# Binder changes at the surface of a Micrococcales DUF3806 protein

The target is a DUF3806 domain-containing protein from Micrococcales, possibly a single domain of it.

Target sequence: MGASLQPVVEPLGEDERARIAAALAALGAEGVEVDDLHSLGAGLDRAYASWSEAPEGARPDHAAVVERYALGIGEHLDRHTDLDWQVVTDVFGTDLALTEGFKGSFVVVPHNLVAGRWMRGETGWVEPVVGHIVRRRNRR

Starting minibinder sequence: MEKTAQELLNELKRAIKELDPEEQKRKAIEIFEQFRRLKRAGELSESDFEYIVSMALNRFPSELDEFFFELLDN

Co-folded model of the target and the binder:
């Protein structure tokens, strides 16, 4: 048997909190309401559509869009579930995540959710996937 | 001898990185059946199982969302 598979969990630092605040301000400037999963999902889907329709040489780097929506989704989970923002280190690396802390067996890494689905051109997933997590975490 | 939880996790990482979506689905089912057997044998805690499923949810294509939610919910 190896060591426990549980991640190492640490509280947010000032830099992580500043990243979240900046993302929320940017989402607000776009008219996206973080407390509304429909608004988040529609915003992300519009961003992907616009990005994918731009001429190849004119497409902006999608990292900033991924960051913005990942942190918006994570903030929604922080506000509406028993998951909390934490810094998580595991076999996949160190990530800003939503988890139950050291009691936690459930981890959401919003950058991975958003980046992976962006790369695959997946849309329409925020409300059903994140909504399922919210319902699961509000009833247990 | 069954594979260890760490060996299965390494296979999962490779599947995420290397396989196309159809093969990822088939491999994920195979890997998660082995994780479930370790859990039932007491060699993988319920907490570690739930962590691994949630991590897979973060990284696999949307076609697997229902499968992973079923593992978490049941």
């Amino acid at each position: 048997m190896g060591a426990s598979l549980q991640p190492v969990v640490e509280p947010l630092g000032e830099d992580e909190r500043a990243r979240i605040a900046a993302a929320l301000a940017a989402l607000g400037a776009e008219g996206v309401e973080v407390d509304d999963l429909h608004s988040l999902g529609a915003g992300l889907d519009r961003a992907y559509a616009s990005w994918s329709e731009a001429p190849e040489g004119a497409r902006p780097d999608h990292a900033a869009v991924v960051e913005r929506y990942a942190l918006g989704i994570g903030e929604h989970l922080d506000r509406h579930t028993d998951l909390d923002w934490q810094v998580v280190t595991d076999v996949f690396g160190t990530d800003l995540a939503l988890t139950e802390g050291f009691k936690g067996s459930f981890v959401v890494v919003p950058h991975n959710l958003v980046a992976g689905r962006w790369m695959r051109g997946e849309t329409g997933w925020v409300e059903p996937v994140v909504g399922h997590i919210v319902r699961r975490r509000n009833r247990r | 001898m069954e594979k260890t939880a760490q060996e299965l996790l390494n296979e999962l990482k490779r599947a995420i990185k290397e396989l196309d979506p159809e093969e990822q689905k088939r491999k994920a089912i195979e890997i998660f059946e082995q994780f479930r057997r370790l859990k039932r044998a007491g060699e993988l805690s319920e907490s570690d199982f739930e962590y691994i499923v949630s991590m897979a949810l973060n990284r696999f294509p949307s076609e697997l969302d229902e499968f992973f939610f079923e593992l978490l919910d049941n």

All structures and outcomes described here are computational predictions, and none has been measured experimentally.

## The target's helical face and the pocket beside Asp90

The first trial, D73E, is expected to hurt, so the starting design remains the baseline. Asp73, in the binder's fourth helix, forms a hydrogen bond with target His132 and a salt bridge with target Arg136. Glutamate keeps the hydrogen bond but loses the bridge, suggesting that the shorter side chain positions the charge better.

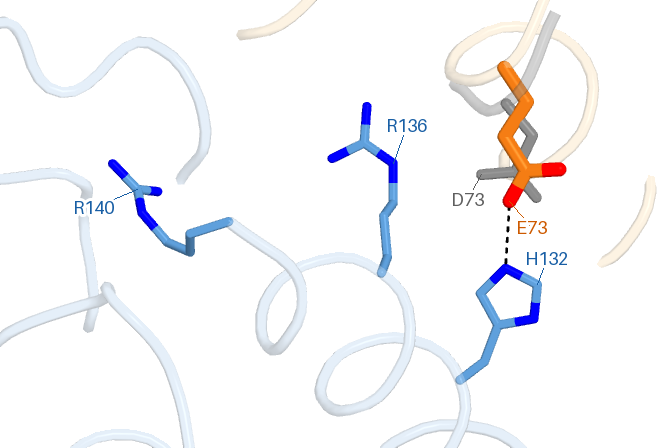
D73E beside target His132, Arg136 and Arg140, with the old side chain gray, the new one orange and target residues blue. In every panel, a dashed line is a polar contact in that particular model; a bond that most other predictions lack is treated as absent in the text.

Y51F, in the third helix, is expected to make little difference and is not kept. Binder Tyr51 lies among target Leu5, Pro7, Asp90, Ser105 and Val107. Phenylalanine preserves this packing and a backbone hydrogen bond to Ser105, giving up only the hydrogen bond to Asp90. The ring appears to matter more than its hydroxyl.

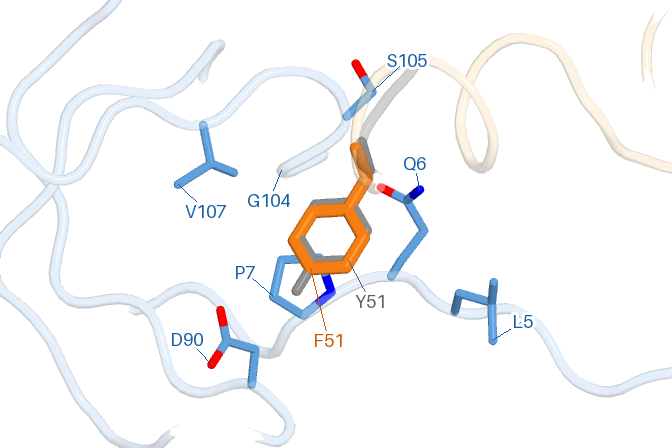
Y51F among target Leu5, Gln6, Pro7, Asp90, Gly104, Ser105 and Val107.

Together, F69D and L72K are expected to hurt greatly and are discarded. In the baseline's fourth helix, Phe69 covers target Val129, His132 and Ile133, while Leu72 rests against target Phe106 and Arg136. The variant cannot be placed reliably on the target. Burying charges against this largely nonpolar surface is probably costly, although the two changes cannot be judged separately.

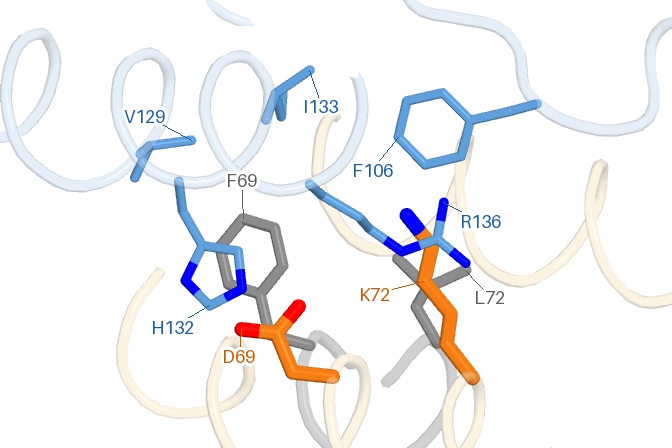
F69D and L72K, laid onto the earlier design's pose, with target Phe106, Val129, His132, Ile133 and Arg136.

The next trial combines E50D, P61V and D73E, which are expected to hurt considerably and are dropped. Shortening Glu50 in the binder's third helix removes its salt bridge to target Arg136. Val61 meets target Arg120 as the loop proline did, but neighbouring binder Phe60 loses its backbone hydrogen bond to that arginine. Glu73 retains the bonds of Asp73 this time, so its lost bridge in the first trial is at best a tentative explanation.

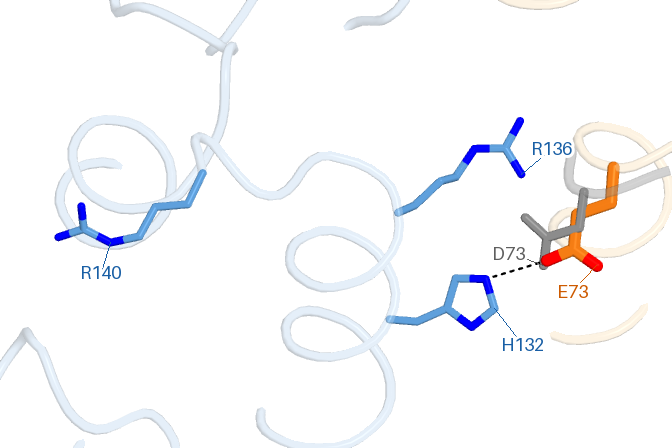
D73E with target His132, Arg136 and Arg140.

A5N, R59I and F69M are likewise expected to hurt badly, leaving the baseline unchanged. In the binder's first helix, Asn5 gives up alanine's faint contact with target Leu5. Ile59, in the third, lies against target Phe92 as arginine did, while Met69 keeps His132 but leaves target Val129 and Ile133. Binder Lys13 and Phe60 also lose contacts, so the damage has several possible sources.

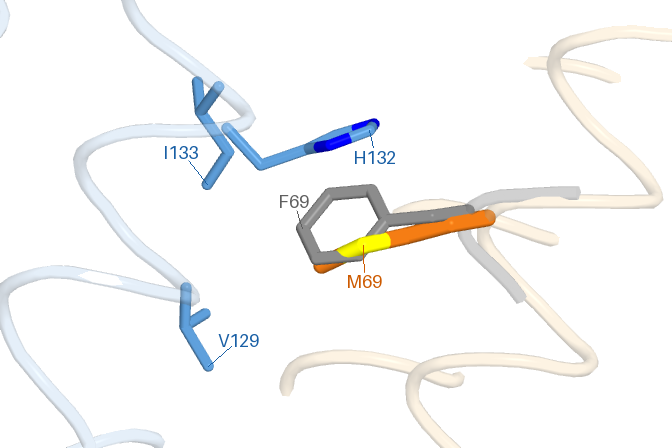
F69M facing target Val129, His132 and Ile133.

## Around target Phe92, Leu5 and the helical face

I16V is expected to help, and it enters the baseline. Neither isoleucine nor valine at this first-helix position makes lasting contact with the target, but binder Arg59 gains a salt bridge to target Asp95. The smaller side chain may let the helices settle differently; its own contacts do not explain the gain.

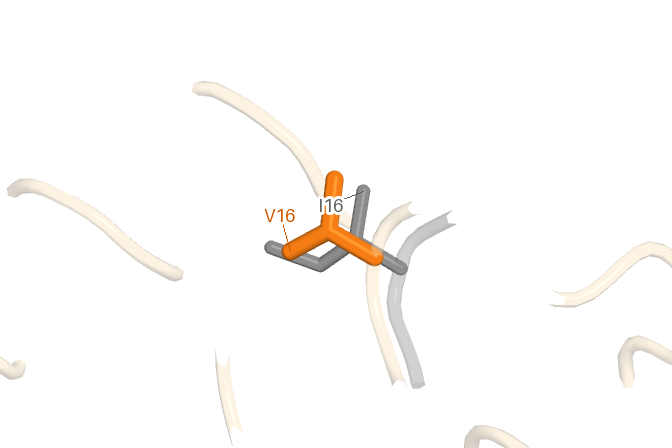
I16V, with no target residue close enough to be drawn.

On its own, F69K is expected to hurt severely and is rejected. The binder's ring no longer covers target Val129, His132 and Ile133, and no reliable bound arrangement emerges. A positive charge is probably hard to accommodate on this patch, particularly with target Arg136 nearby.

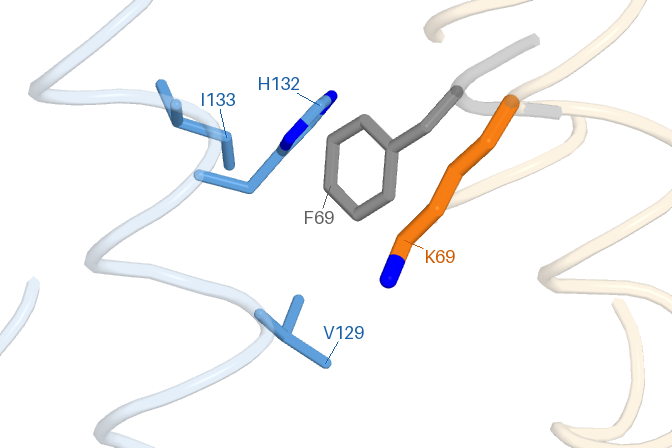
F69K with target Val129, His132 and Ile133.

M55R is expected to hurt substantially, so methionine stays. Met55, in the binder's third helix, lies against target Phe92. Arginine keeps that contact, reaches target Val107 and forms salt bridges with target Asp90 and Asp95. However, binder Lys13 leaves Phe92, and binder Ser47 and Glu50 lose bonds to target Gln6 and Arg137, respectively. The new bridges apparently cannot repay the cost of burying a bulky charged group and disturbing the interface.

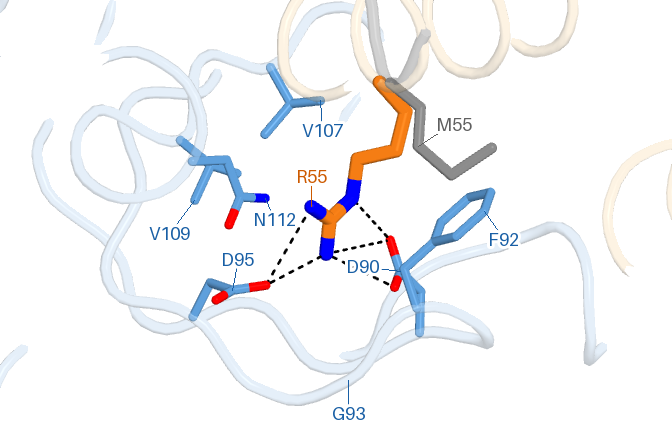
M55R among target Asp90, Phe92, Gly93, Asp95, Val107, Val109 and Asn112.

Q6E, L9K and R59N are jointly expected to help, and all are carried forward. In the binder's first helix, Glu6 grazes target Leu5 as glutamine did. Lys9 preserves leucine's contact with target Val91 and adds a hydrogen bond to the Leu5 backbone, a suitable job for a long chain with a polar tip. Asn59 stays against target Phe92 and trades the Asp95 salt bridge for a hydrogen bond to target Asn112. Binder Ala5 and Leu44 also close in on Leu5. No single change can take the credit.

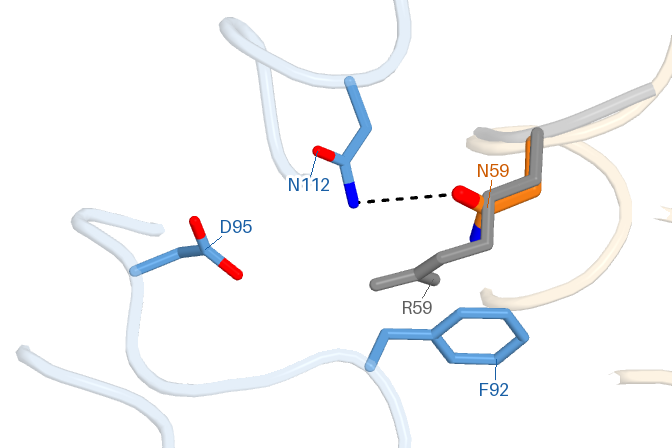
R59N beside target Phe92, Asp95 and Asn112.

The charge reversal K17E is expected to help and joins the baseline. Lys17, in the binder's first helix, has no persistent target contact, and glutamate only brushes target Phe92. Binder Val16 now meets that ring too, although binder Lys13 and Asp48 lose hydrogen bonds. Closer packing around Phe92 may account for the benefit, but the contacts are inconclusive.

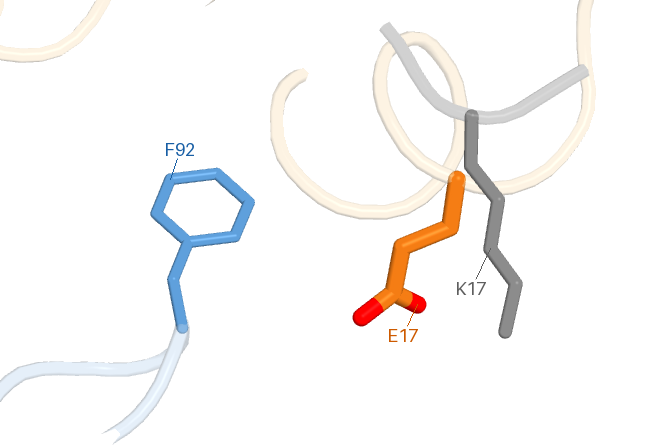
K17E near target Phe92.

## The binder's third helix and its neighbours

E46P is expected to be neutral and is not adopted. Neither side chain at this binder position engages the target consistently. Proline is probably tolerated because it falls near the start of the third helix, where its missing backbone hydrogen matters least.

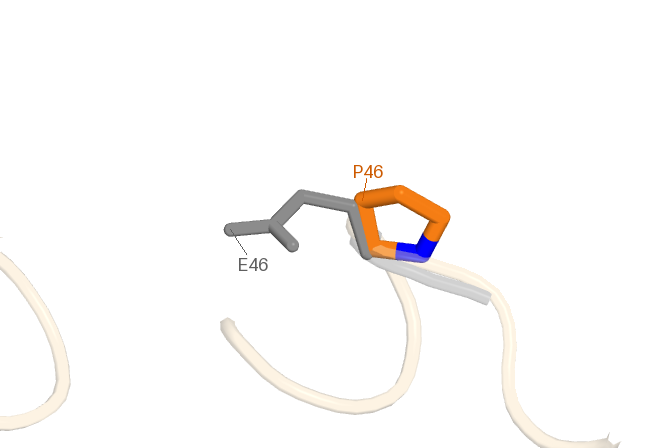
E46P, with no target residue near enough to be shown.

The combination of P21K, S54L and F69I is expected to hurt and is set aside. Lys21, in the binder's second helix, replaces a marginal contact with target Arg120 by a salt bridge to target Glu122. Leu54 still meets target Phe106 but loses serine's packing and backbone-directed hydrogen bond at target Val107. Ile69 holds only His132 of the target patch. Either loss could outweigh the new bridge.

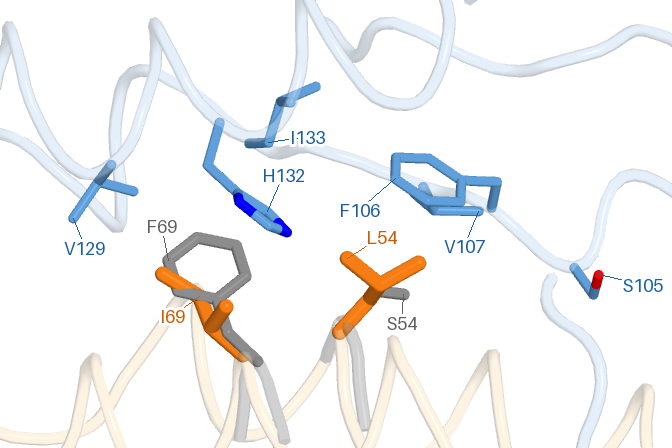
S54L and F69I with target Ser105, Phe106, Val107, Val129, His132 and Ile133.

Little effect is expected from L44V, and leucine is retained. This binder loop residue only skims target Leu5 in the current baseline. The shorter valine loses even that contact, which appears to contribute little.

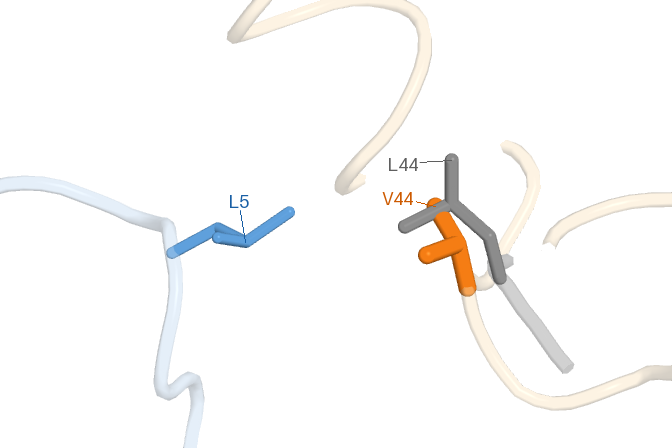
L44V near target Leu5.

E50R is also expected neither to help nor to hurt, and the baseline stands. The binder exchanges a salt bridge with target Arg136 for one with target Glu100, while bringing a positive charge close to target Arg137. Binder Leu72 also loses its hold on Arg136. Gains and losses may cancel where the target offers partners of both charges.

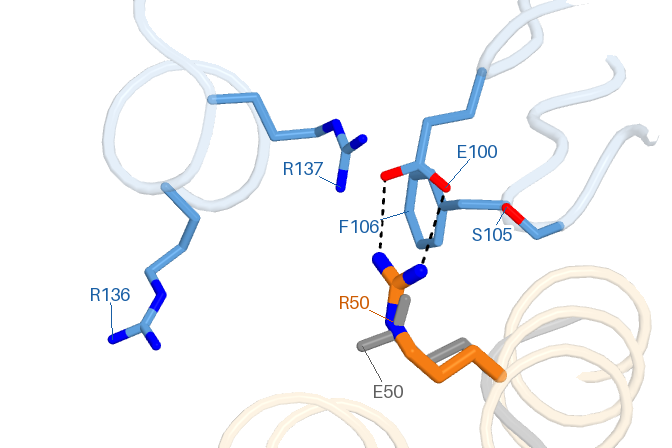
E50R among target Glu100, Ser105, Phe106, Arg136 and Arg137.

Made together in the third helix, Y51F, L57V and N59L are expected to hurt greatly and are not kept. Binder Phe51 loses tyrosine's contact with target Leu5 and its hydrogen bonds to target Asp90 and Ser105. Val57 gains a backbone hydrogen bond to target Arg117, where leucine made only light contact. Leu59 still touches target Phe92 and Asn112 but cannot supply asparagine's hydrogen bond. Since Y51F alone was neutral on an earlier baseline, the other changes or their combination are likelier causes.

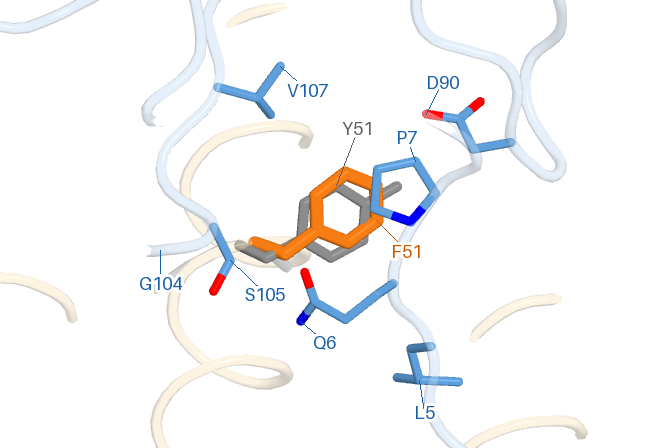
Y51F with target Leu5, Gln6, Pro7, Asp90, Gly104, Ser105 and Val107.

The reversion E6Q is expected to change little, so Glu6 remains. Binder glutamine sits somewhat more closely against target Leu5 without evident benefit. This suggests that the earlier gain from Q6E, L9K and R59N comes mainly from position 9, position 59 or both.

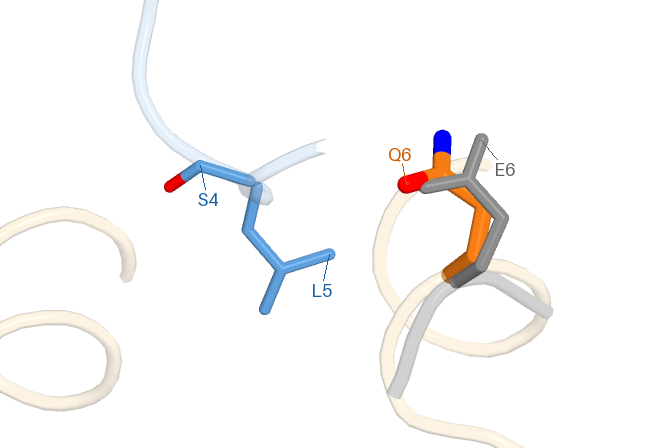
E6Q beside target Ser4 and Leu5.

## From target Phe92 to Arg120 and His132

M55L with F60L is expected to help, and the pair enters the baseline. Binder Leu55 keeps methionine's contact with target Phe92 and extends it to target Asp90. In the binder's loop, Leu60 preserves the backbone hydrogen bond to target Arg120. Binder Glu17 moves against Phe92, while Tyr51 loses its hydrogen bond to Asp90. A compact, branched side chain may fit well at position 55, though neither change is tested alone.

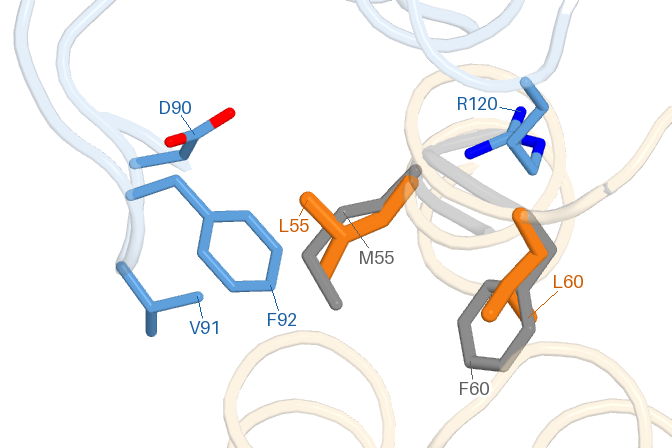
M55L and F60L with target Asp90, Val91, Phe92 and Arg120.

F69Q is expected to have little net effect, and phenylalanine stays. Glutamine leaves target Val129 and Ile133 but remains against His132 and hydrogen-bonds to the backbone of target Pro128. Binder Leu72 also reaches His132. An aromatic ring is therefore not essential in these models: a neutral side chain with a compensating hydrogen bond seems able to replace it.

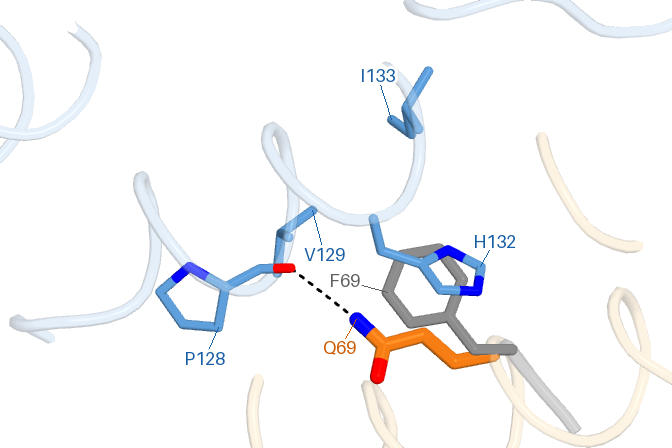
F69Q with target Pro128, Val129, His132 and Ile133.

P61W is expected to hurt heavily and is discarded. Pro61, in the loop before the binder's fourth helix, rests against target Arg120, whereas tryptophan finds no stable partner. Binder Ser62 gains a hydrogen bond to Arg120, but distant Ala5, Lys9 and Lys13 lose contacts at target Leu5 and Val91. Replacing the rigid proline may reshape the loop and shift the whole binder.

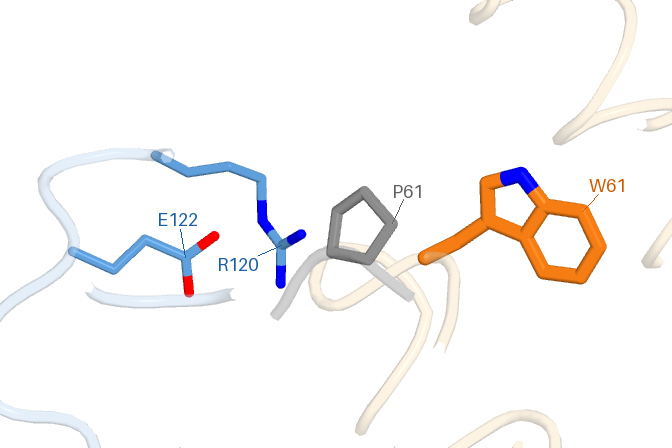
P61W near target Arg120 and Glu122.

## What the predictions favor

The best design overall is the baseline established by M55L and F60L, which also carries Q6E, L9K, I16V, K17E and R59N. Its interface is modelled with confidence, and it is predicted to bind far better than the starting design.

Final minibinder sequence: MEKTAEELKNELKRAVEELDPEEQKRKAIEIFEQFRRLKRAGELSESDFEYIVSLALNNLPSELDEFFFELLDN

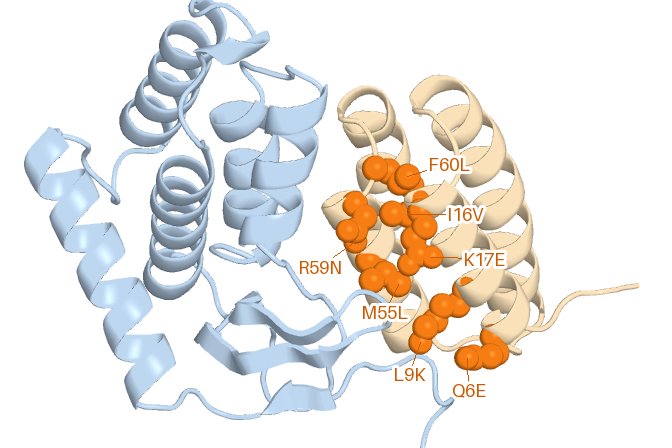
The final complex, with the target pale blue, the binder pale orange and side chains that differ from the start as orange spheres.

The predictions favor close packing around target Phe92, supplied by binder Lys13, Val16, Glu17, Leu55 and Asn59, with an uncharged, nonpolar side chain at position 55. Near target Leu5 they favor a ring at binder position 51, with or without a hydroxyl, and the best design uses Lys9 to reach the target backbone.

Neutral polar side chains serve the centre: binder Ser54 and Asn58 bond to the target backbone at Val107, and Asn59 to target Asn112. Asn58 is never varied, so its importance rests on contacts alone. The same holds for binder Ser62 and Asp65, which pair with target Glu122 and Arg117.

Against the target's helices, the models favor proline at binder position 61, phenylalanine or glutamine at 69 and aspartate at 73, with Leu72 beside target Phe106. Binder positions 6, 44, 46 and 50 tolerate some variation. The changes to avoid are arginine at 55, a charge at 69 and tryptophan at 61, and a new salt bridge is not by itself a reason to expect tighter binding.